The target was the alpha subunit of archaeal prefoldin.

Target sequence: MSAEEVRQLARLVEANHTRLQSMKSQVERLNSLLEEQSRAHGTLESVRNGDGGMTMVPLGSGVQIPVKVEPDLHPIIDIGSGVQIETDGERALEMLDQRNRELEALIQNLLLEIKQADEAIIDLEKQMMELNEKSKTTEELPAKSRSEPKTTQSKAQQRRRKRGTELTLDD

Starting minibinder: DDDDDDDDSAASSALWLFSQLMDDDDADAEDALNFYNLFSNSIGDDDDEVREILSSLFLSFLSSLSQ

Predicted structure:
């Protein structure tokens, strides 16, 4: 009885650990995408707020090129499914703002789920410790000549309680 | 101006984000399912068109994995 309950709880702990690891990996992916989006938004905002003069466009690896940007620029934005649109700078910034807000909301939702999984693991581990202490106390007190769980050994759910110990001893 | 513009913007953002996350070389079926569920929970119940498009993208991605 007690041992089966502990095994059940241990399986739940393992399931929550697996879920927790998956969610943490997903947060890392969402944060990486948010970082990319924030840089795109900041660069577009900087270019748009310029006076039409020179703006440095980074190409990566420490390489930059100076570019003159027309005050009335029209960015081309990928909107998914391989579709690109040309729009004005104000509309483009609004679209990027919406994308950033959606990313932030998803990250917050995922962080809440991570917290819930963490709390579930703590609670399950406490239950396992309490069952172990209860089992230990019960074993010692009753003189155990009765139906304990002592029984221990006895439960309808355990269908093979015969001399399985012989099998175990076969090491 | 148009309330539909706001709905289209939110739908466009969610669909674009999902497609970006699925373009990752590390994306697999478990990731796709988890992100599909996250986006479905953030989309309002009133956005049936967005949900259909999201479901279509999700199933299309799974099909591409089984090749």
């Amino acid at each position: 009885m007690s041992a089966e309950e502990v095994r059940q709880l241990a399986r739940l702990v393992e399931a929550n650990h697996t879920r927790l690891q998956s969610m943490k990996s997903q947060v890392e992916r969402l944060n990486s995408l948010l970082e990319e989006q924030s840089r795109a938004h900041g660069t577009l905002e900087s270019v748009r707020n310029g006076d039409g003069g020179m703006t440095m466009v980074p190409l990566g690896s420490g390489v930059q090129i100076p570019v003159k940007v027309e005050p009335d620029l029209h960015p081309i934005i990928d909107i998914g499914s391989g579709v690109q649109i040309e729009t004005d700078g104000e509309r483009a910034l609004e679209m990027l703002d919406q994308r950033n807000r959606e990313l932030e909301a998803l990250i917050q939702n995922l962080l809440l789920e991570i917290k819930q999984a963490d709390e579930a693991i703590i609670d399950l581990e406490k239950q396992m410790m309490e069952l172990n202490e209860k089992s230990k106390t019960t074993e010692e007190l009753p003189a155990k000549s009765r139906s304990e769980p002592k029984t221990t050994q006895s439960k309808a759910q355990q269908r093979r309680r015969k001399r399985g110990t012989e099998l175990t001893l076969d090491d | 101006d148009d309330d539909d513009d706001d709905d289209d913007s939110a739908a466009s953002s969610a669909l674009w984000l999902f497609s970006q996350l699925m373009d990752d070389d590390d994306a697999d079926a478990e990731d796709a399912l988890n992100f599909y569920n996250l986006f479905s929970n953030s989309i309002g119940d009133d956005d049936d068109e967005v949900r259909e498009i999201l479901s279509s993208l999700f199933l299309s991605f799974l099909s591409s994995l089984s090749q």

All structures, and all judgments of whether a change strengthened, weakened or preserved binding, were computed rather than measured.

The first candidate carried L38V and ranked lower than the starting design. Leu38, in the binder's second helix, had rested against the target's Leu106 and Leu110. Valine is also hydrophobic, but it is shorter and branches close to the backbone, so it may have been unable to reach those leucines. The variant could not be placed reliably on the target, which left that explanation an inference. The starting design remained the incumbent, the design against which the next change was judged.

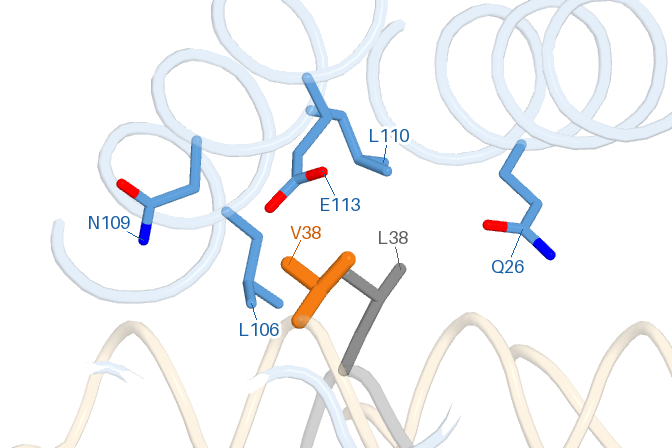
L38V is shown with the old side chain in gray, the new one in orange and the target's residues, including Leu106 and Leu110, in blue. These views use one predicted model apiece and draw its polar contacts as dashes; some don't hold up in repeat predictions, and the text doesn't count them.

The change S42M left the ranking about the same. Ser42, further along the second helix, only grazed the target's Glu102 and Leu106. Methionine offered a longer, flexible, nonpolar side chain, but the modelled complex was too uncertain to show whether it reached either residue. Added length and hydrophobicity brought no evident benefit, and the change was not kept.

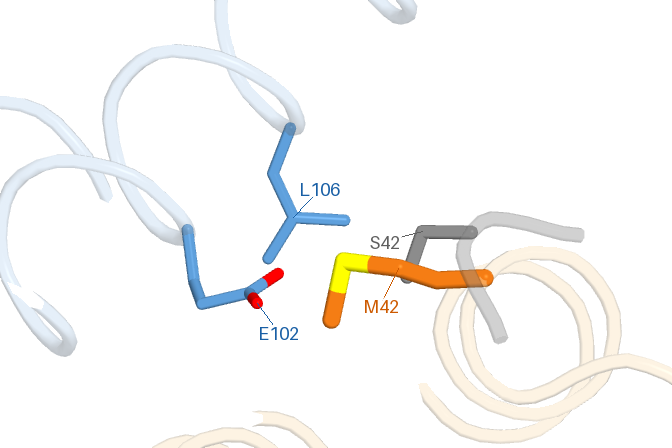
S42M is shown beside the target's Glu102 and Leu106.

S13A was computed to be roughly neutral. In the binder's first helix, Ser13 lay against the target's Gln98 and Arg99. Alanine keeps the small size of serine while dropping its hydroxyl group, so the result suggested that the hydroxyl contributed little, although the variant's position on the target was uncertain. The incumbent kept its serine.

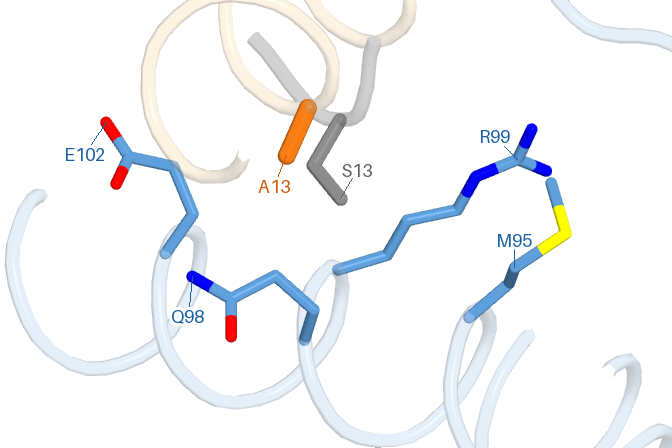
S13A is shown with the target's Met95, Gln98, Arg99 and Glu102.

With F39N, the candidate ranked lower. Phe39, in the second helix, had covered the target's Leu106, the same leucine contacted by the binder's Leu38. Asparagine is smaller and polar, and a leucine side chain offers its amide no hydrogen-bonding partner. No dependable binding geometry emerged, but loss of nonpolar contact was a plausible cause. The change was discarded.

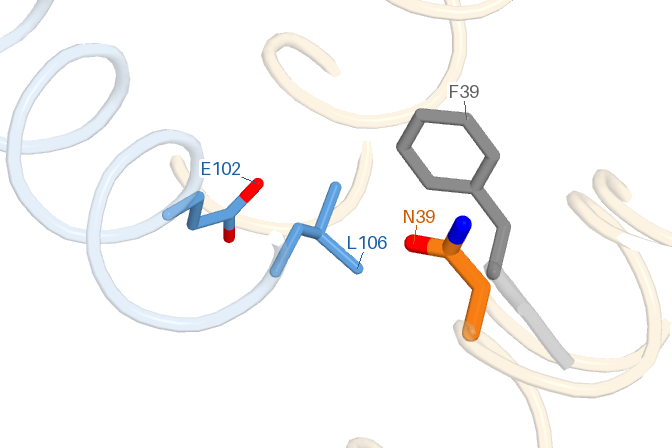
F39N is shown near the target's Glu102 and Leu106.

F39R, at the same position, was computed to be unfavorable. Arginine is long and might in principle have paired with the target's nearby Glu102, but the prediction gave no trustworthy arrangement in which to look for such a pair. Since both a small neutral amide and a long charged side chain fell short of phenylalanine, position 39 appeared to need a hydrophobic surface against the target's Leu106. Phe39 stayed.

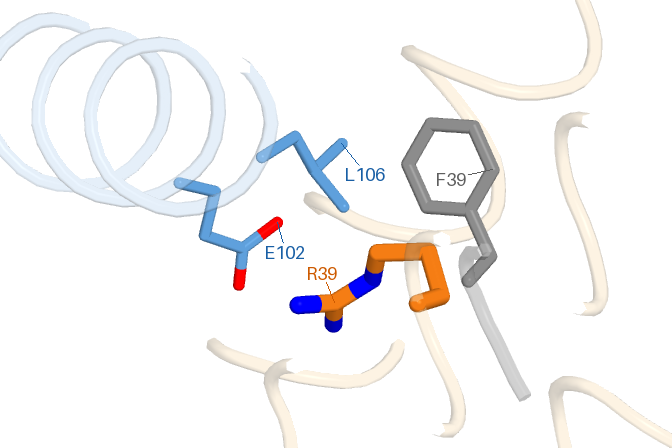
F39R is shown near the target's Glu102 and Leu106.

The candidate bearing S42R ranked far higher than the incumbent. Where serine had scarcely reached the target, the binder's Arg42 lay along Glu102, Ala105 and Leu106 and formed a salt bridge with Glu102. Arginine combines a chain of methylene groups, which can lie on nonpolar surface, with a positively charged tip, and this part of the target offered a partner for each. Methionine had supplied length without charge to no effect, so the charge pairing was probably an important part of the gain. The contrast with F39R showed that the value of an arginine depended on exactly where it was placed. This candidate became the incumbent.

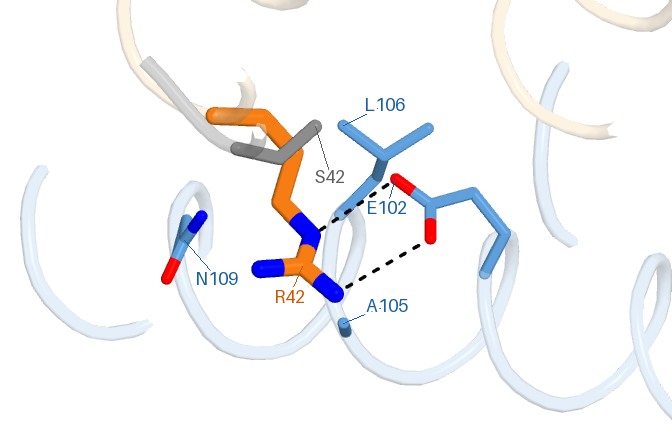
S42R is shown with the target's Glu102, Ala105, Leu106 and Asn109.

N34G was computed to be favorable. Asn34, in the binder's second helix, had donated or accepted a hydrogen bond at the target's Ser22 and leaned on Gln26, whereas glycine retained only a faint contact with Gln26. The contacts did not explain the improvement, and glycine usually makes a helix less stable. Removing the side chain may have let the helix settle more comfortably against the target, but that was conjecture. A hydrogen bond in a model was evidently no guarantee that a residue was helping. Gly34 was carried forward with Arg42.

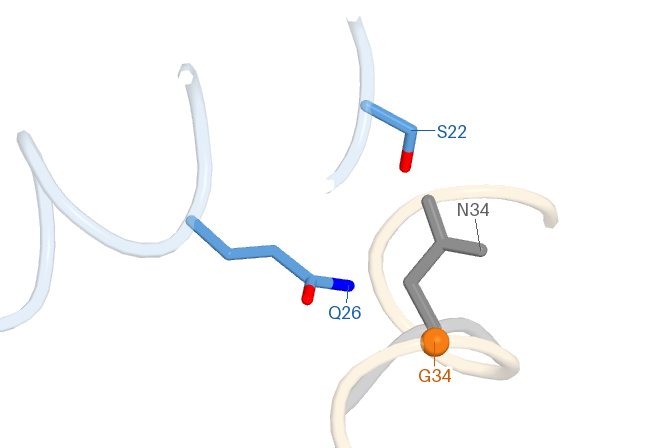
N34G is shown opposite the target's Ser22 and Gln26.

L21W sent the candidate far lower in the ranking. Leu21, near the end of the binder's first helix, had nestled against the target's Leu30 and Leu33. Tryptophan is largely nonpolar too, but its rigid double ring is much bulkier, and the variant had no well-defined placement on the target. The likely reading was that a space suited to leucine could not accommodate the ring. The incumbent was unchanged.

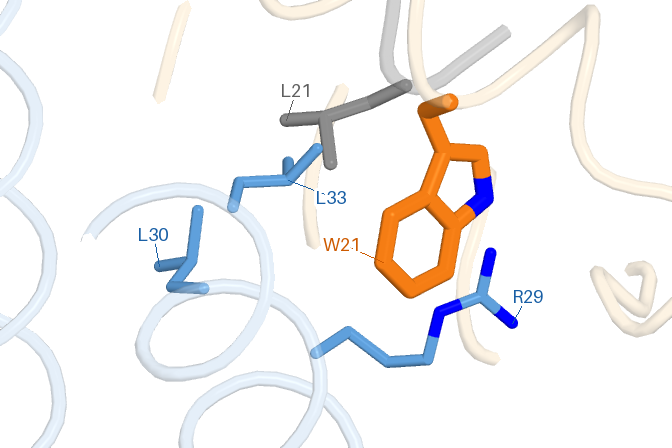
L21W is shown with the target's Arg29, Leu30 and Leu33.

The change L17N was computed to be strongly unfavorable. Leu17, one turn earlier in the first helix, touched the target's Leu33, Arg99, Glu102 and Leu103, and so spanned two helical stretches of the target. Asparagine is close to leucine in size, which pointed to polarity as the main problem: an amide buried among leucines gives up its hydrogen bonds to water with little in return. The variant itself could not be docked with confidence, so this reasoning rested on the incumbent's structure. Leu17 was retained.

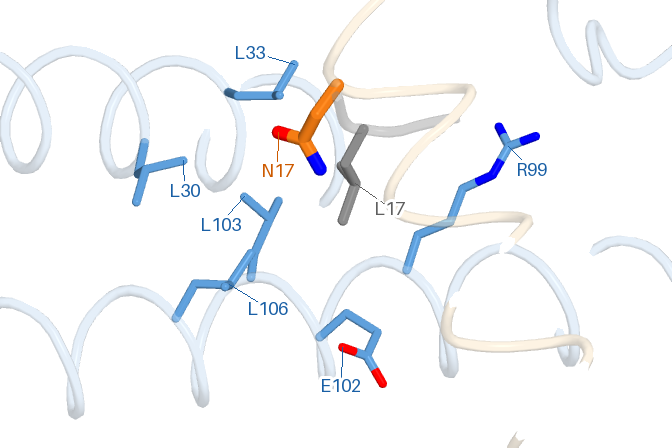
L17N is shown with the variant laid onto the earlier design's pose, among the target's Leu30, Leu33, Arg99, Glu102, Leu103 and Leu106.

A candidate with F35L ranked lower. Phe35, in the second helix, had spread its ring across the target's Gln26, Arg29 and Leu30, whereas leucine kept only the contact with Gln26. Although glutamine and arginine have polar ends, their stems are nonpolar, and together with a leucine they can form a bed for a flat ring. The smaller side chain preserved hydrophobic character but apparently lacked the reach to cover that surface. It was not adopted.

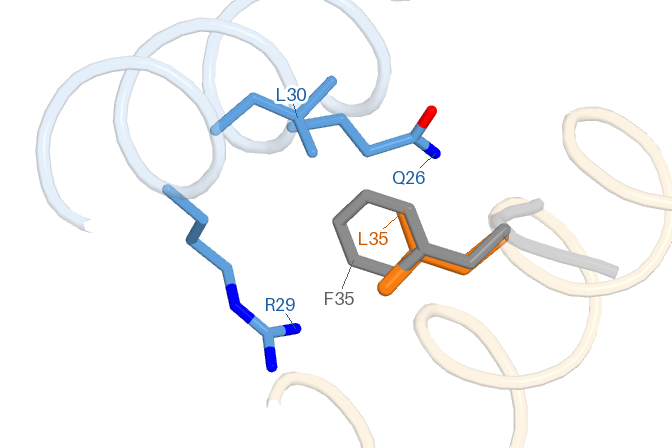
F35L is shown against the target's Gln26, Arg29 and Leu30.

For F35N, the computed effect was strongly unfavorable. The binder's Asn35 made a hydrogen bond to the target's Gln26, but the ring's contacts with Arg29 and Leu30 were gone. Elsewhere in this model, the binder's Ala14 came to rest against the target's Glu102. Neither new interaction made up for the loss, which suggested that broad nonpolar coverage was worth more at position 35 than a polar link. The incumbent stood.

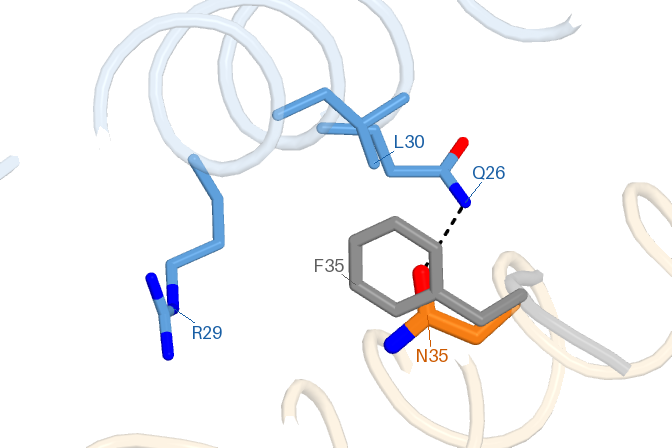
F35N is shown against the target's Gln26, Arg29 and Leu30.

F35V ranked far lower than the incumbent, and its binding geometry was left unresolved. Valine is nonpolar, but it is shorter even than leucine and less well suited to a helix, and it probably could not span the target's Gln26, Arg29 and Leu30. Taken together, the substitutions at this position implied that both size and hydrophobicity mattered. Leucine, the nearest to phenylalanine in these respects, cost the least, while the shorter valine and the polar asparagine cost much more. Phe35 was kept.

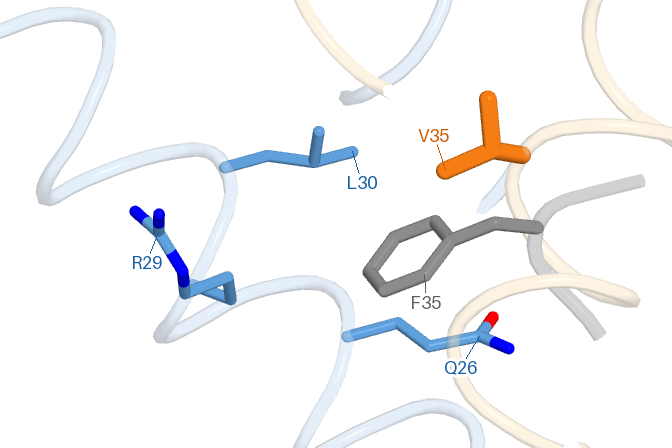
F35V is shown with the variant laid onto the earlier design's pose, beside the target's Gln26, Arg29 and Leu30.

With A14L, the candidate ranked higher. Ala14, in the first helix, had only brushed the target's Glu102, whereas leucine made fuller contact with it and extended to Leu106. The larger side chain probably filled unused space, adding to the nonpolar cover that the binder's Leu38, Phe39 and Arg42 already gave that target leucine. Leucine also sits well in a helix, so the extra surface would have cost the fold little. The new incumbent carried Leu14 along with Gly34 and Arg42.

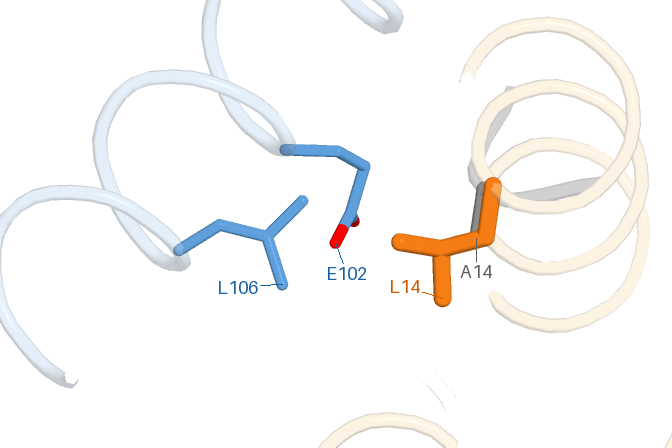
A14L is shown with the target's Glu102 and Leu106.

W16Y made little difference to the ranking. Trp16, in the first helix, lay against the target's Gln37 and Arg99 and against the strand residues Asp78 and Ile79, and it hydrogen-bonded to Asp78, including its backbone. Tyrosine stayed in contact with Asp78, Ile79 and Arg99 but lost Gln37 and the hydrogen bonding. The even outcome suggested that an aromatic ring in this site mattered more than the particular hydrogen bonds, although no nonaromatic residue was tested there. The incumbent kept tryptophan.

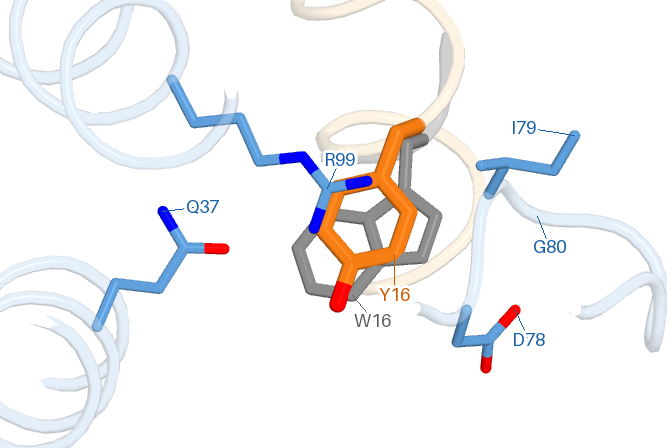
W16Y is shown among the target's Gln37, Asp78, Ile79, Gly80 and Arg99.

The computed effect of L21Y was strongly unfavorable. In the incumbent, the binder's Leu21 contacted the target's Arg29, Leu30 and Leu33. Tyrosine touched only Arg29, having lost both leucines. This agreed with the result for tryptophan: two different aromatic side chains fared much worse than leucine, probably because neither fitted the compact hydrophobic site. Enlarging a residue had helped at position 14, where there seemed to be room, but not here. The change was rejected.

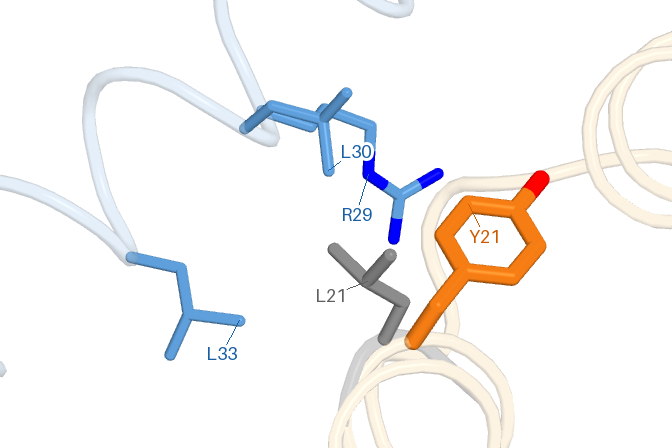
L21Y is shown with the target's Arg29, Leu30 and Leu33.

The candidate with D31E ranked about level with the incumbent. Asp31, in the second helix, had formed a salt bridge with the target's Arg29 in the starting design, but by this stage it made only glancing contact with Ser25 and Gln26. Glutamate, longer by a methylene group, restored the bridge to Arg29 without a corresponding gain. Salt bridges exposed to water often contribute little, and Arg29 may already have been adequately served by the binder's Asp24. Asp31 remained.

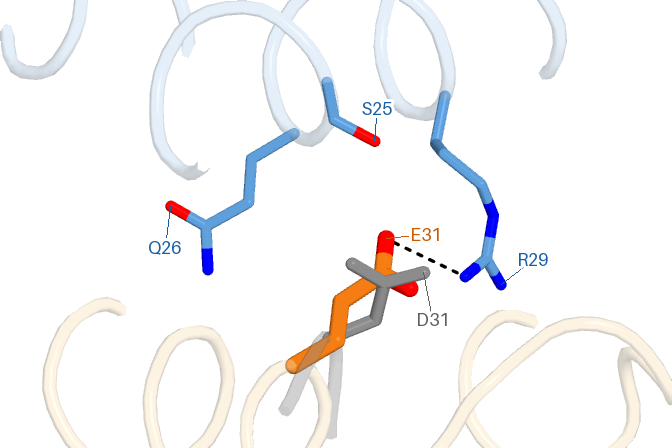
D31E is shown near the target's Ser25, Gln26 and Arg29.

D25E was computed to be essentially neutral. Position 25 lay in the loop between the binder's first two helices, and neither aspartate nor glutamate made lasting contact with the target. Exchanging similar acidic residues away from the contact surface would be expected to matter little, and the incumbent was retained.

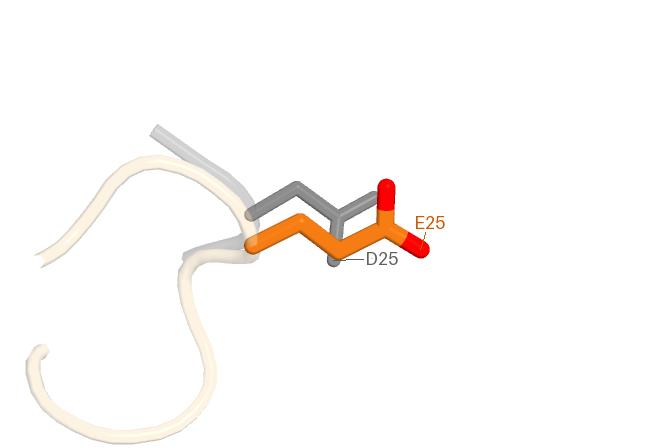
D25E is shown with no target residue close enough to be drawn.

The best design overall combined S42R, N34G and A14L. It ranked far higher than the starting design, and its interface was predicted with confidence.

Final sequence: DDDDDDDDSAASSLLWLFSQLMDDDDADAEDALGFYNLFSNRIGDDDDEVREILSSLFLSFLSSLSQ

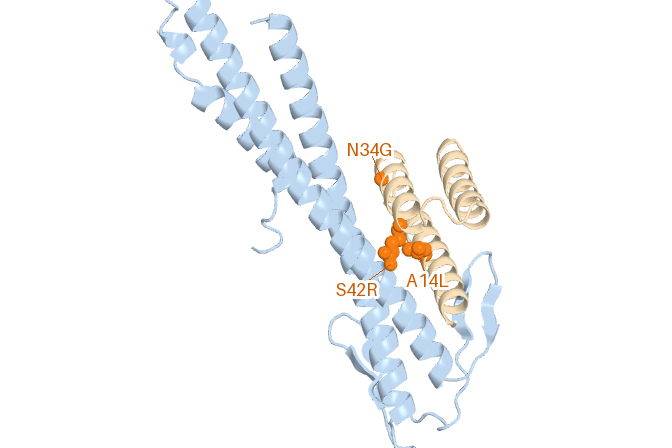
The whole final complex is shown with the target in pale blue, the binder in pale orange and the side chains that differ from the start as orange spheres.

For this target, the predictions favored a closely fitted hydrophobic core contributed by two binder helices. They called for leucine at binder positions 17 and 21, against the target's Leu30, Leu33 and Leu103, and for a broad phenylalanine ring at 35, across Gln26, Arg29 and Leu30. The target's Leu106 was best covered by the binder's Leu14, Leu38 and Phe39, with Leu38 also reaching Leu110. Beside that patch, the largest predicted gain came from arginine at 42, paired with the target's Glu102. Either tryptophan or tyrosine served at 16, against the target's Asp78, Ile79 and Arg99, and glycine was preferred to asparagine at 34 for reasons that remained unclear. The binder's Asp24 held a salt bridge to the target's Arg29 but was never varied, while the conservative changes at 13, 25 and 31 made little difference. The predictions weighed against polar side chains at 17, 35 and 39, smaller ones at 35 and 38, aromatic bulk at 21, and giving up well-fitted nonpolar contact for a hydrogen bond.